Researcher: The target is a ferrous iron transporter FeoA-like domain-containing protein from Actinomycetaceae, possibly just one domain of it: MLLSQCPKRVRAKVAELDISEENLLRLHELGLRPGVNLHVVNRAAFGGVVVNIDGARVAVDRRSAHHINVEVIK

The starting binder is an antibody Fv: VH: EVTLKESGPALVKPTQTLTLTCTFSGFSLSSDDISVGWIRQPPGKALEWLANIFEQDSKDYNPSLKNRLTISKDTSKNQVVLTMTNMDPVDTATYYCARGDWFKMYVWGQGTMVTVSS VL: DIQMTQSPSSLSASVGDRVTITCLASEDIQKYLAWYQQKPGKAPKLLIYAASTLQSGVPSRFSGSGSGTDYTLTISSLQPEDFATYYCQQTFIAPPTFGGGTKVEIK

In silico complex, binder last:
């Protein structure tokens, strides 16, 4: 599913990021990489998402969140 | 060259529904990182955020007012519409629409004063 | 919701003074903070976003700083046109809440 569609408190694994190379590098530096576990904390103030990665909160803009695939973890 | 302008009634009676229209130019709500929002300010008081609308009809509301607010858009007319039900004298305020991105609200309309009284 | 506590609620200052206004967030907003200026009868005007980034066309005497929960707007040398009310807004987690405002008055 897309990260933008992922419900709060659901644990998920990042599958693929179909975003520009510049934005990909920025998100990778914040810890958002393929294979990483996360959960959605809340909606961001202007339509993105805030995720938790290993206890750190990362804001993902709305455009990027529509192009990041995640897989729900049981 | 980005502009927004609010329009609607200057006077509303208690219990009536307020409808406000924001007409904008110089941008489109087709970008994932752009929003139009509504903010109000009672005379002499602080700013209060009401609602945002994004492309694809995604929207957020102030939780304290969510049962009274409806936001919608008409992209063919470059308009965003706010409806607020069951108006009360405490809702007397200047109502602004503004364009935001995911960091800020950087262009504001000039505002429209709405008075709620018998 | 993230609450924004702005202080002081008002202050009196003279032209040329250094003015400092603070905002305290109820939780870490990771520098997702904007500052607005509002003059009587006018719409708010964006000054600073991302805690410290100056909006285009805003004079360099305005600066923002802070991290975590504590944020500051500074006017290094107050000018006559700077007498206004200033608001902070957190832009991290929905809903995007405003502070209560700080009125800067002429002494």
């Amino acid at each position: 599913m897309l990260l933008s569609q992922c419900p709060k408190r659901v644990r998920a694994k990042v599958a693929e990021l179909d975003i520009s190379e510049e934005n990909l590098l920025r998100l990778h530096e914040l810890g958002l990489r393929p294979g990483v576990n996360l959960h959605v904390v809340n909606r961001a103030a202007f339509g993105g998402v805030v995720v938790n990665i290993d206890g750190a909160r990362v804001a993902v803009d709305r455009r990027s969140a529509h192009h990041i695939n995640v897989e729900v973890i049981k | 060259e980005v502009t927004l302008k609010e329009s609607g009634p200057a006077l509303v009676k208690p219990t009536q529904t307020l409808t406000l229209t924001c007409t904008f130019s110089g941008f489109s709500l087709s970008s994932d990182d752009i929003s139009v929002g509504w903010i109000r300010q009672p005379p002499g008081k602080a700013l209060e955020w009401l609602a945002n609308i994004f492309e694809q009809d995604s929207k957020d509301y102030n939780p304290s007012l969510k049962n009274r607010l409806t936001i919608s858009k008409d992209t063919s007319k470059n308009q965003v519409v706010l409806t607020m039900t069951n108006m009360d004298p405490v809702d007397t305020a200047t109502y602004y629409c503004a364009r935001g991105d995911w960091f800020k609200m950087y262009v504001w309309g000039q505002g429209t004063m709405v008075t709620v009284s018998s | 919701d993230i609450q924004m506590t702005q202080s002081p609620s008002s202050l009196s200052a003279s032209v040329g003074d250094r003015v400092t206004i603070t905002c305290l967030a109820s939780e870490d907003i990771q520098k997702y903070l904007a500052w607005y200026q509002q003059k009587p009868g006018k719409a708010p005007k964006l000054l600073i976003y991302a805690a410290s980034t100056l909006q285009s066309g805003v004079p360099s005497r305005f600066s923002g700083s802070g991290s975590g929960t504590d944020y500051t707007l500074t006017i290094s040398s107050l000018q006559p046109e700077d007498f206004a009310t200033y608001y902070c807004q957190q832009t991290f987690i929905a809903p995007p809440t405003f502070g209560g405002g700080t009125k800067v008055e002429i002494k």

What does the site look like?

Modeller: Target Ala45 and Phe46 form a hydrophobic loop, and the site also includes target Arg43, Arg57 and Arg62. Heavy Phe54, heavy Met105 and light Thr91 gather around target Phe46, while heavy Asp60 and light Glu27 form salt bridges with target Arg43 and Arg57, respectively. Numbering is sequential along each chain. Nothing here is measured; all structures and binding effects are computed.

Researcher: What comes of mutating heavy serine 58 to histidine and heavy tryptophan 102 to aspartate?

Modeller: The variant is predicted to improve binding and becomes the reference. In CDR-H2, heavy 58 trades a marginal contact with target Arg62 for similar ones with target Arg43 and Gly47. In CDR-H3, the aspartate rests against target Asp61 as the tryptophan does, but brings like charges together. These contacts don't explain the gain.

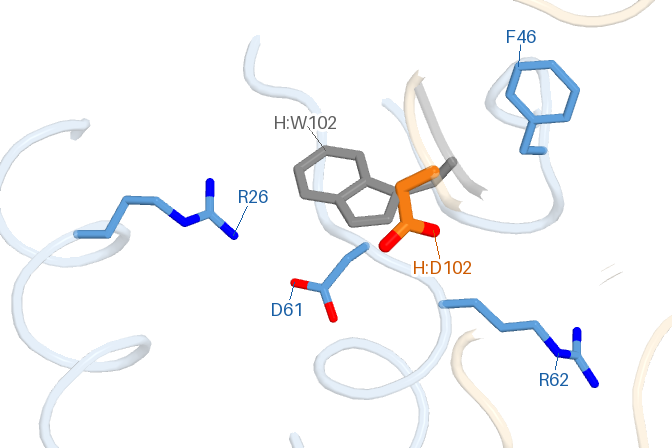
Heavy tryptophan 102 (gray) to aspartate (orange), with target Arg26, Phe46, Asp61 and Arg62 in blue. Dashes in these pictures mark polar contacts in a single prediction; a bond that most other predictions lack is treated as absent in the text.

Researcher: And heavy histidine 58 to isoleucine with light phenylalanine 92 to aspartate?

Modeller: That is predicted to destabilize the complex severely, leaving no reliable pose. Light Phe92, in CDR-L3, lies against target Val50, Arg57 and Ala59 and shares a backbone hydrogen bond with target Ala45. A short, charged side chain probably suits that largely nonpolar surface poorly, though the heavy mutation may contribute.

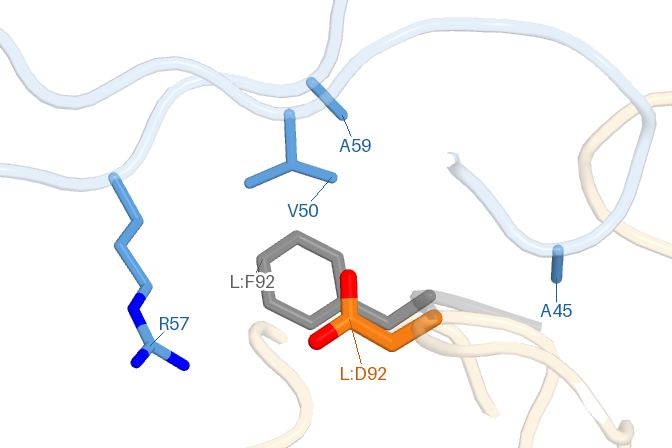
Light phenylalanine 92 to aspartate, overlaid on the reference pose, with target Ala45, Val50, Arg57 and Ala59.

Researcher: How about heavy lysine 104 to proline and light alanine 94 to leucine?

Modeller: Together they are predicted to impair binding greatly. Heavy Lys104, in CDR-H3, only grazes target Phe46, whereas light Ala94, in CDR-L3, nestles against target Arg43 and bonds to its backbone. The variant cannot be placed confidently. Proline might distort its loop, or leucine might crowd the backbone pairing.

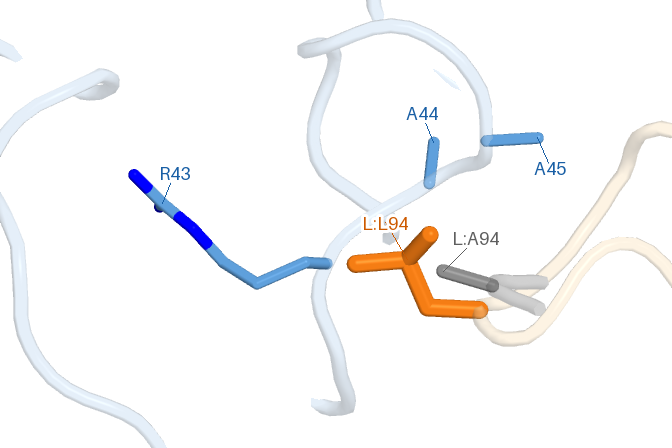
Light alanine 94 to leucine, with target Arg43, Ala44 and Ala45.

Researcher: What about heavy aspartate 32 to glutamine and heavy phenylalanine 103 to serine?

Modeller: This pair is predicted to stabilize the complex, and both join the reference. Heavy 32, in CDR-H1, meets target Arg62, Arg63 and His66 in the starting design, but by now neither side chain holds a lasting contact. Heavy 103, in CDR-H3, just brushes target Phe46 either way. The source of the gain is unclear.

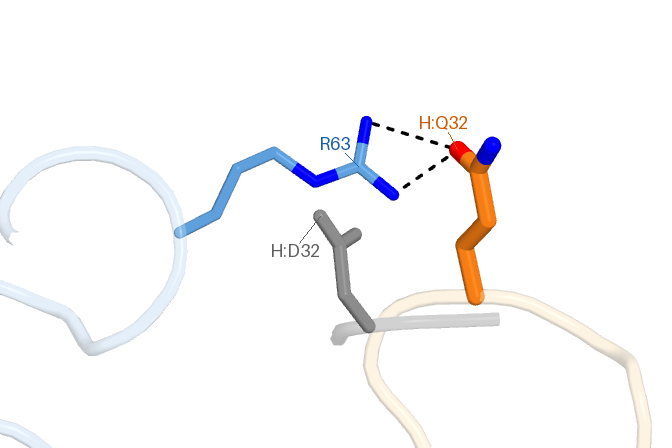
Heavy aspartate 32 to glutamine, with target Arg63.

Researcher: Heavy phenylalanine 54 to aspartate, with heavy aspartate 102 to glycine?

Modeller: They are predicted to impair binding sharply, and no dependable pose emerges. In the reference, heavy Phe54 of CDR-H2 covers target Phe46, Gly47 and Arg62. Aspartate presumably cannot replace that aromatic surface. Glycine removes the negative charge beside target Asp61 but may loosen CDR-H3, so either mutation could be responsible.

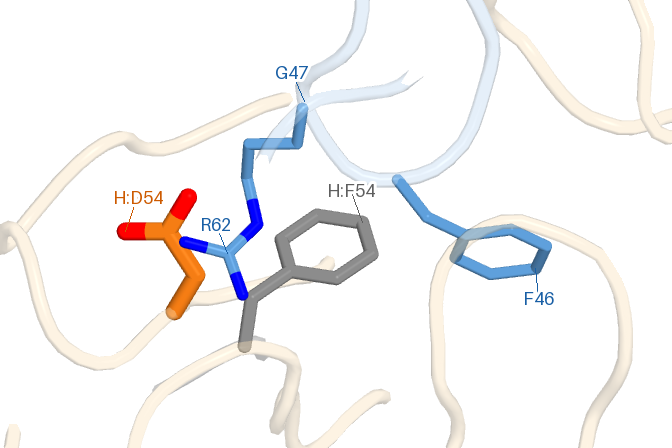
Heavy phenylalanine 54 to aspartate, with target Phe46, Gly47 and Arg62.

Researcher: What follows from heavy glutamate 55 to arginine and heavy lysine 104 to asparagine?

Modeller: The combination is predicted to destabilize the complex greatly. Heavy Glu55, in CDR-H2, forms a salt bridge with target Arg62, which the new arginine hardly reaches. Heavy 104 stays at the fringe of target Phe46. Charge reversal is the likelier cause, although it isn't isolated.

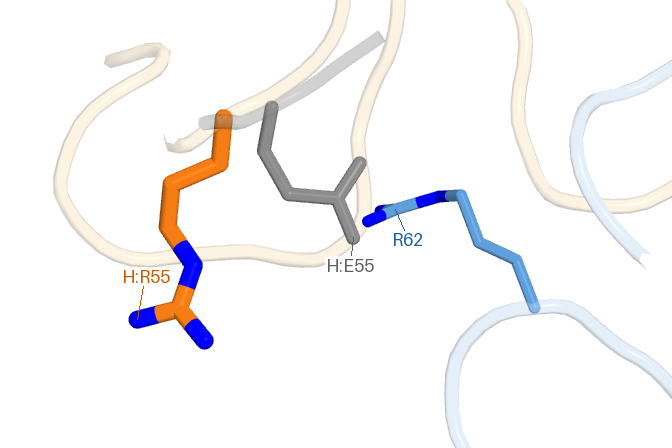
Heavy glutamate 55 to arginine, with target Arg62.

Researcher: And heavy glycine 100 to isoleucine?

Modeller: It is predicted to improve binding and is carried into the reference. This CDR-H3 position goes from no persistent contact to a glancing one with target Phe46, while heavy Asp33 loses a salt bridge to target Arg63. That hardly accounts for the gain; perhaps the branched side chain steadies the loop.

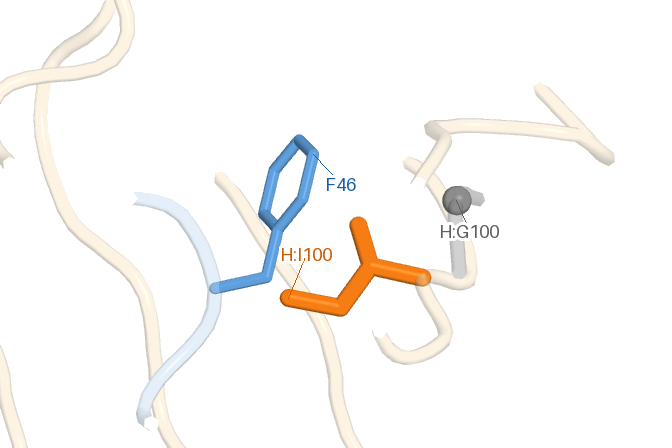
Heavy glycine 100 to isoleucine, with target Phe46.

Researcher: How do heavy glutamate 55 to isoleucine and light threonine 91 to tyrosine fare?

Modeller: They are predicted to impair binding. Isoleucine gives up the salt bridge for a backbone hydrogen bond to target Arg62 and contact with target Arg62 and Arg63. Heavy Gln56 and His58 also gain contacts along that helix. Light 91, in CDR-L3, stays against target Phe46. The new contacts may not repay the lost charge pair, or tyrosine may be too bulky.

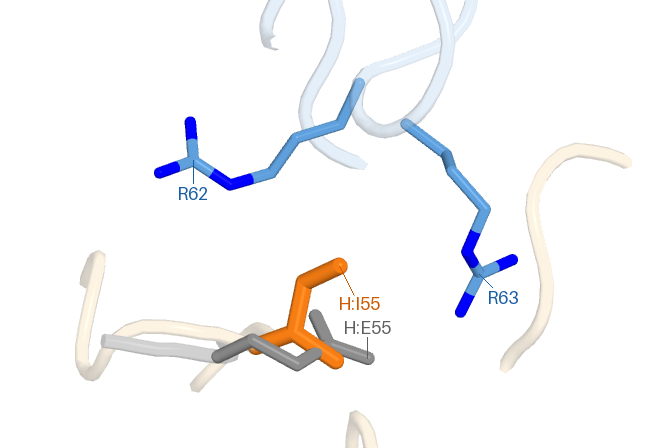
Heavy glutamate 55 to isoleucine, with target Arg62 and Arg63.

Researcher: What does light phenylalanine 92 to aspartate do alone?

Modeller: By itself it is predicted to destabilize the complex severely, again without a trustworthy pose. Although aspartate could in principle pair with target Arg57, the ring's coverage of target Val50, Arg57 and Ala59 appears to matter much more.

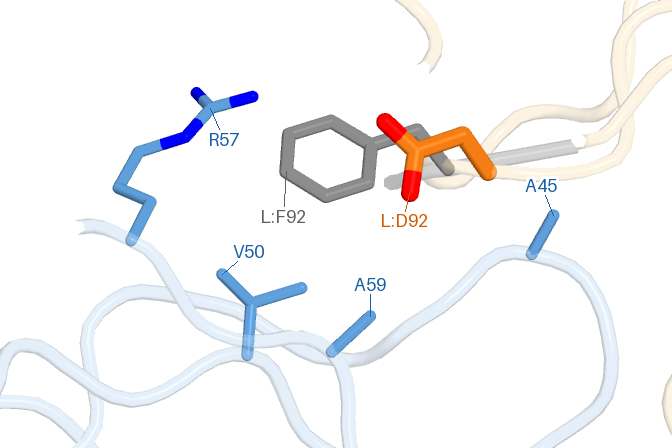
Light phenylalanine 92 to aspartate, with target Ala45, Val50, Arg57 and Ala59.

Researcher: Light aspartate 28 to tryptophan?

Modeller: This mutation is predicted to impair binding. The CDR-L1 position keeps its backbone hydrogen bond to target Arg57, so no lost contact explains it. Removing a negative charge near that arginine may weaken longer-range attraction.

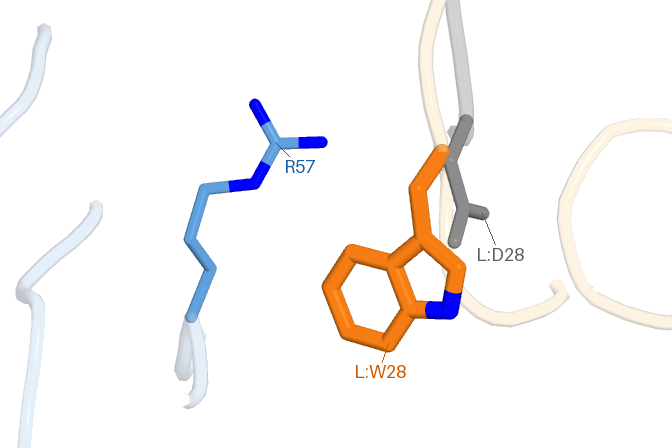
Light aspartate 28 to tryptophan, with target Arg57.

Researcher: What about light glutamine 30 to tyrosine with light alanine 94 to serine?

Modeller: The variant is predicted to destabilize the complex. In CDR-L1, glutamine hydrogen-bonds to the backbone of target Arg57, whereas tyrosine only leans on that residue. Serine preserves alanine's contacts with target Arg43, and heavy His58 now meets target His66. The missing hydrogen bond is a plausible cause, but serine could share the blame.

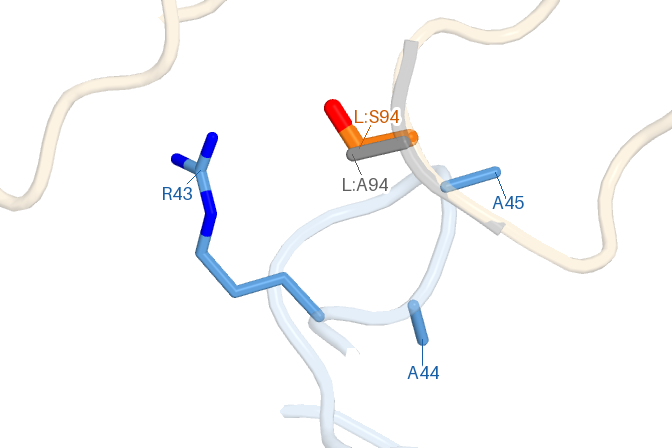
Light alanine 94 to serine, with target Arg43, Ala44 and Ala45.

Researcher: And light glutamate 27 to methionine?

Modeller: Binding is predicted to stay about the same, so the reference stands. This CDR-L1 position loses its salt bridge and merely skims target Arg57, while light Gln30 replaces light Phe92 in lying against that arginine. The bridge seems dispensable, perhaps because water competes for it.

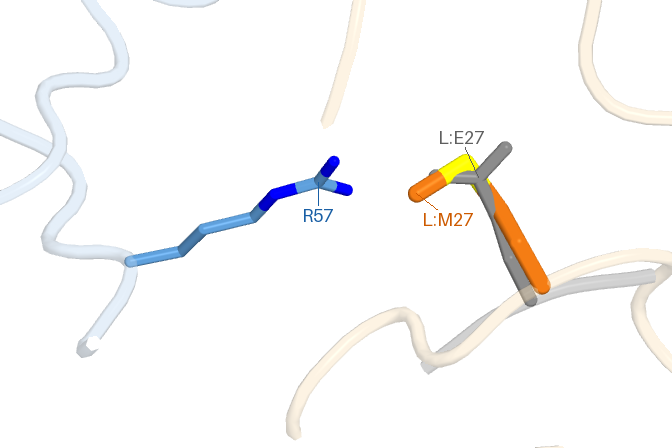
Light glutamate 27 to methionine, with target Arg57.

Researcher: Heavy serine 35 to asparagine, together with light tyrosine 32 to phenylalanine?

Modeller: They are predicted to leave stability essentially unchanged, and neither is kept. Heavy 35, in CDR-H1, has only faint contact with target Arg62 in both forms. In CDR-L1, either ring sits against target Ala59, suggesting the hydroxyl adds little.

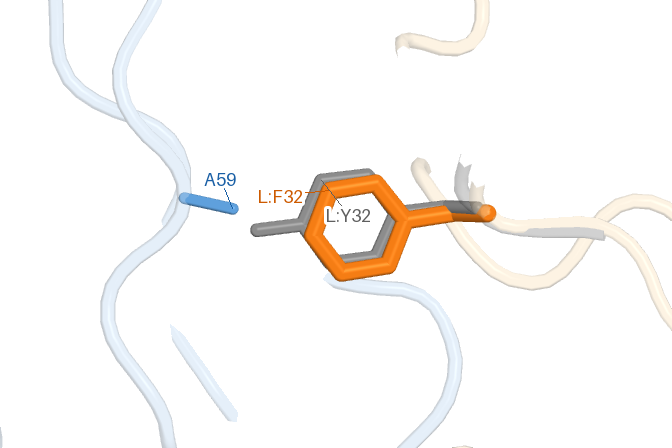
Light tyrosine 32 to phenylalanine, with target Ala59.

Researcher: How about light proline 96 to leucine?

Modeller: Little change in binding is predicted, and proline stays. From CDR-L3, it touches target Phe46, while leucine reaches target Ala45 as well. Both nonpolar side chains apparently suit this hydrophobic loop.

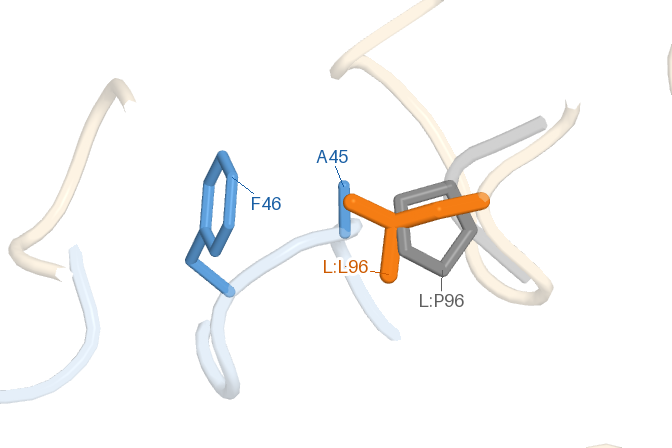
Light proline 96 to leucine, with target Ala45 and Phe46.

Researcher: And heavy aspartate 102 to serine with light alanine 94 to asparagine?

Modeller: That pair is predicted to impair binding. In the current reference, heavy Asp102 forms a salt bridge with target Arg62, which may offset its closeness to target Asp61. Serine loses both interactions and only grazes target Ala45 and Phe46, though heavy Glu55 settles against target Arg62. Light Asn94 keeps the backbone bond to target Arg43 but loses alanine's snug fit. Either mutation could carry the cost.

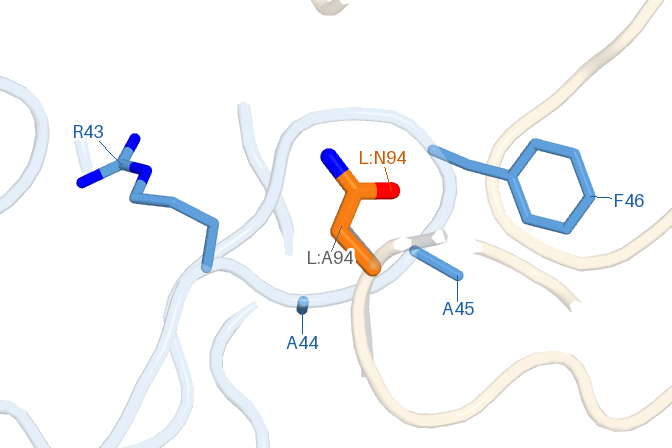
Light alanine 94 to asparagine, with target Arg43, Ala44, Ala45 and Phe46.

Researcher: Which variant ranks highest overall?

Modeller: The reference carrying heavy Gln32, His58, Ile100, Asp102 and Ser103, with the light chain unchanged. It is predicted to bind far better than the start, with moderate confidence in the modelled interface.

Its sequence is: VH: EVTLKESGPALVKPTQTLTLTCTFSGFSLSSQDISVGWIRQPPGKALEWLANIFEQDHKDYNPSLKNRLTISKDTSKNQVVLTMTNMDPVDTATYYCARIDDSKMYVWGQGTMVTVSS VL: DIQMTQSPSSLSASVGDRVTITCLASEDIQKYLAWYQQKPGKAPKLLIYAASTLQSGVPSRFSGSGSGTDYTLTISSLQPEDFATYYCQQTFIAPPTFGGGTKVEIK

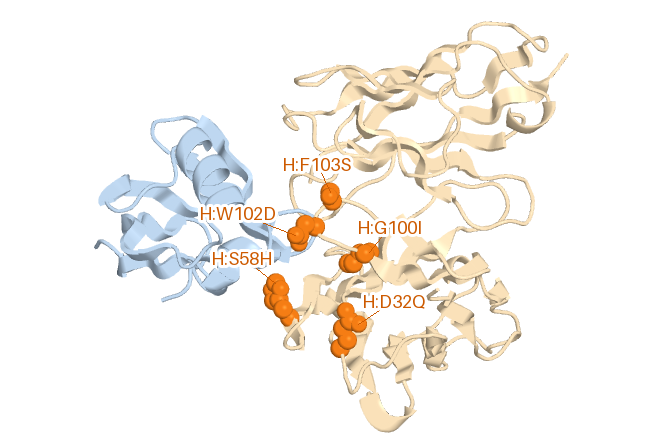
The whole complex, with the target pale blue, the binder pale orange and side chains that differ from the start as orange spheres.

Researcher: So what does this target want from a binder?

Modeller: The predictions favor aromatic side chains at light 92, over target Val50, Arg57 and Ala59, and probably at heavy 54, beside target Phe46. They also favor acidic residues near the target's arginines: light Asp28 by Arg57 and, judging from paired mutations, heavy Glu55 and Asp102 by Arg62. Isoleucine is preferred to glycine at heavy 100. More tentatively, light 94 suits a small alanine and light 30 a hydrogen-bonding glutamine, while light 27, 32 and 96 tolerate the substitutions described.

They argue against aspartate in place of the light 92 or heavy 54 ring, a positive charge at heavy 55, and larger side chains at light 94. Of those warnings, only the one for light 92 rests on a single mutation.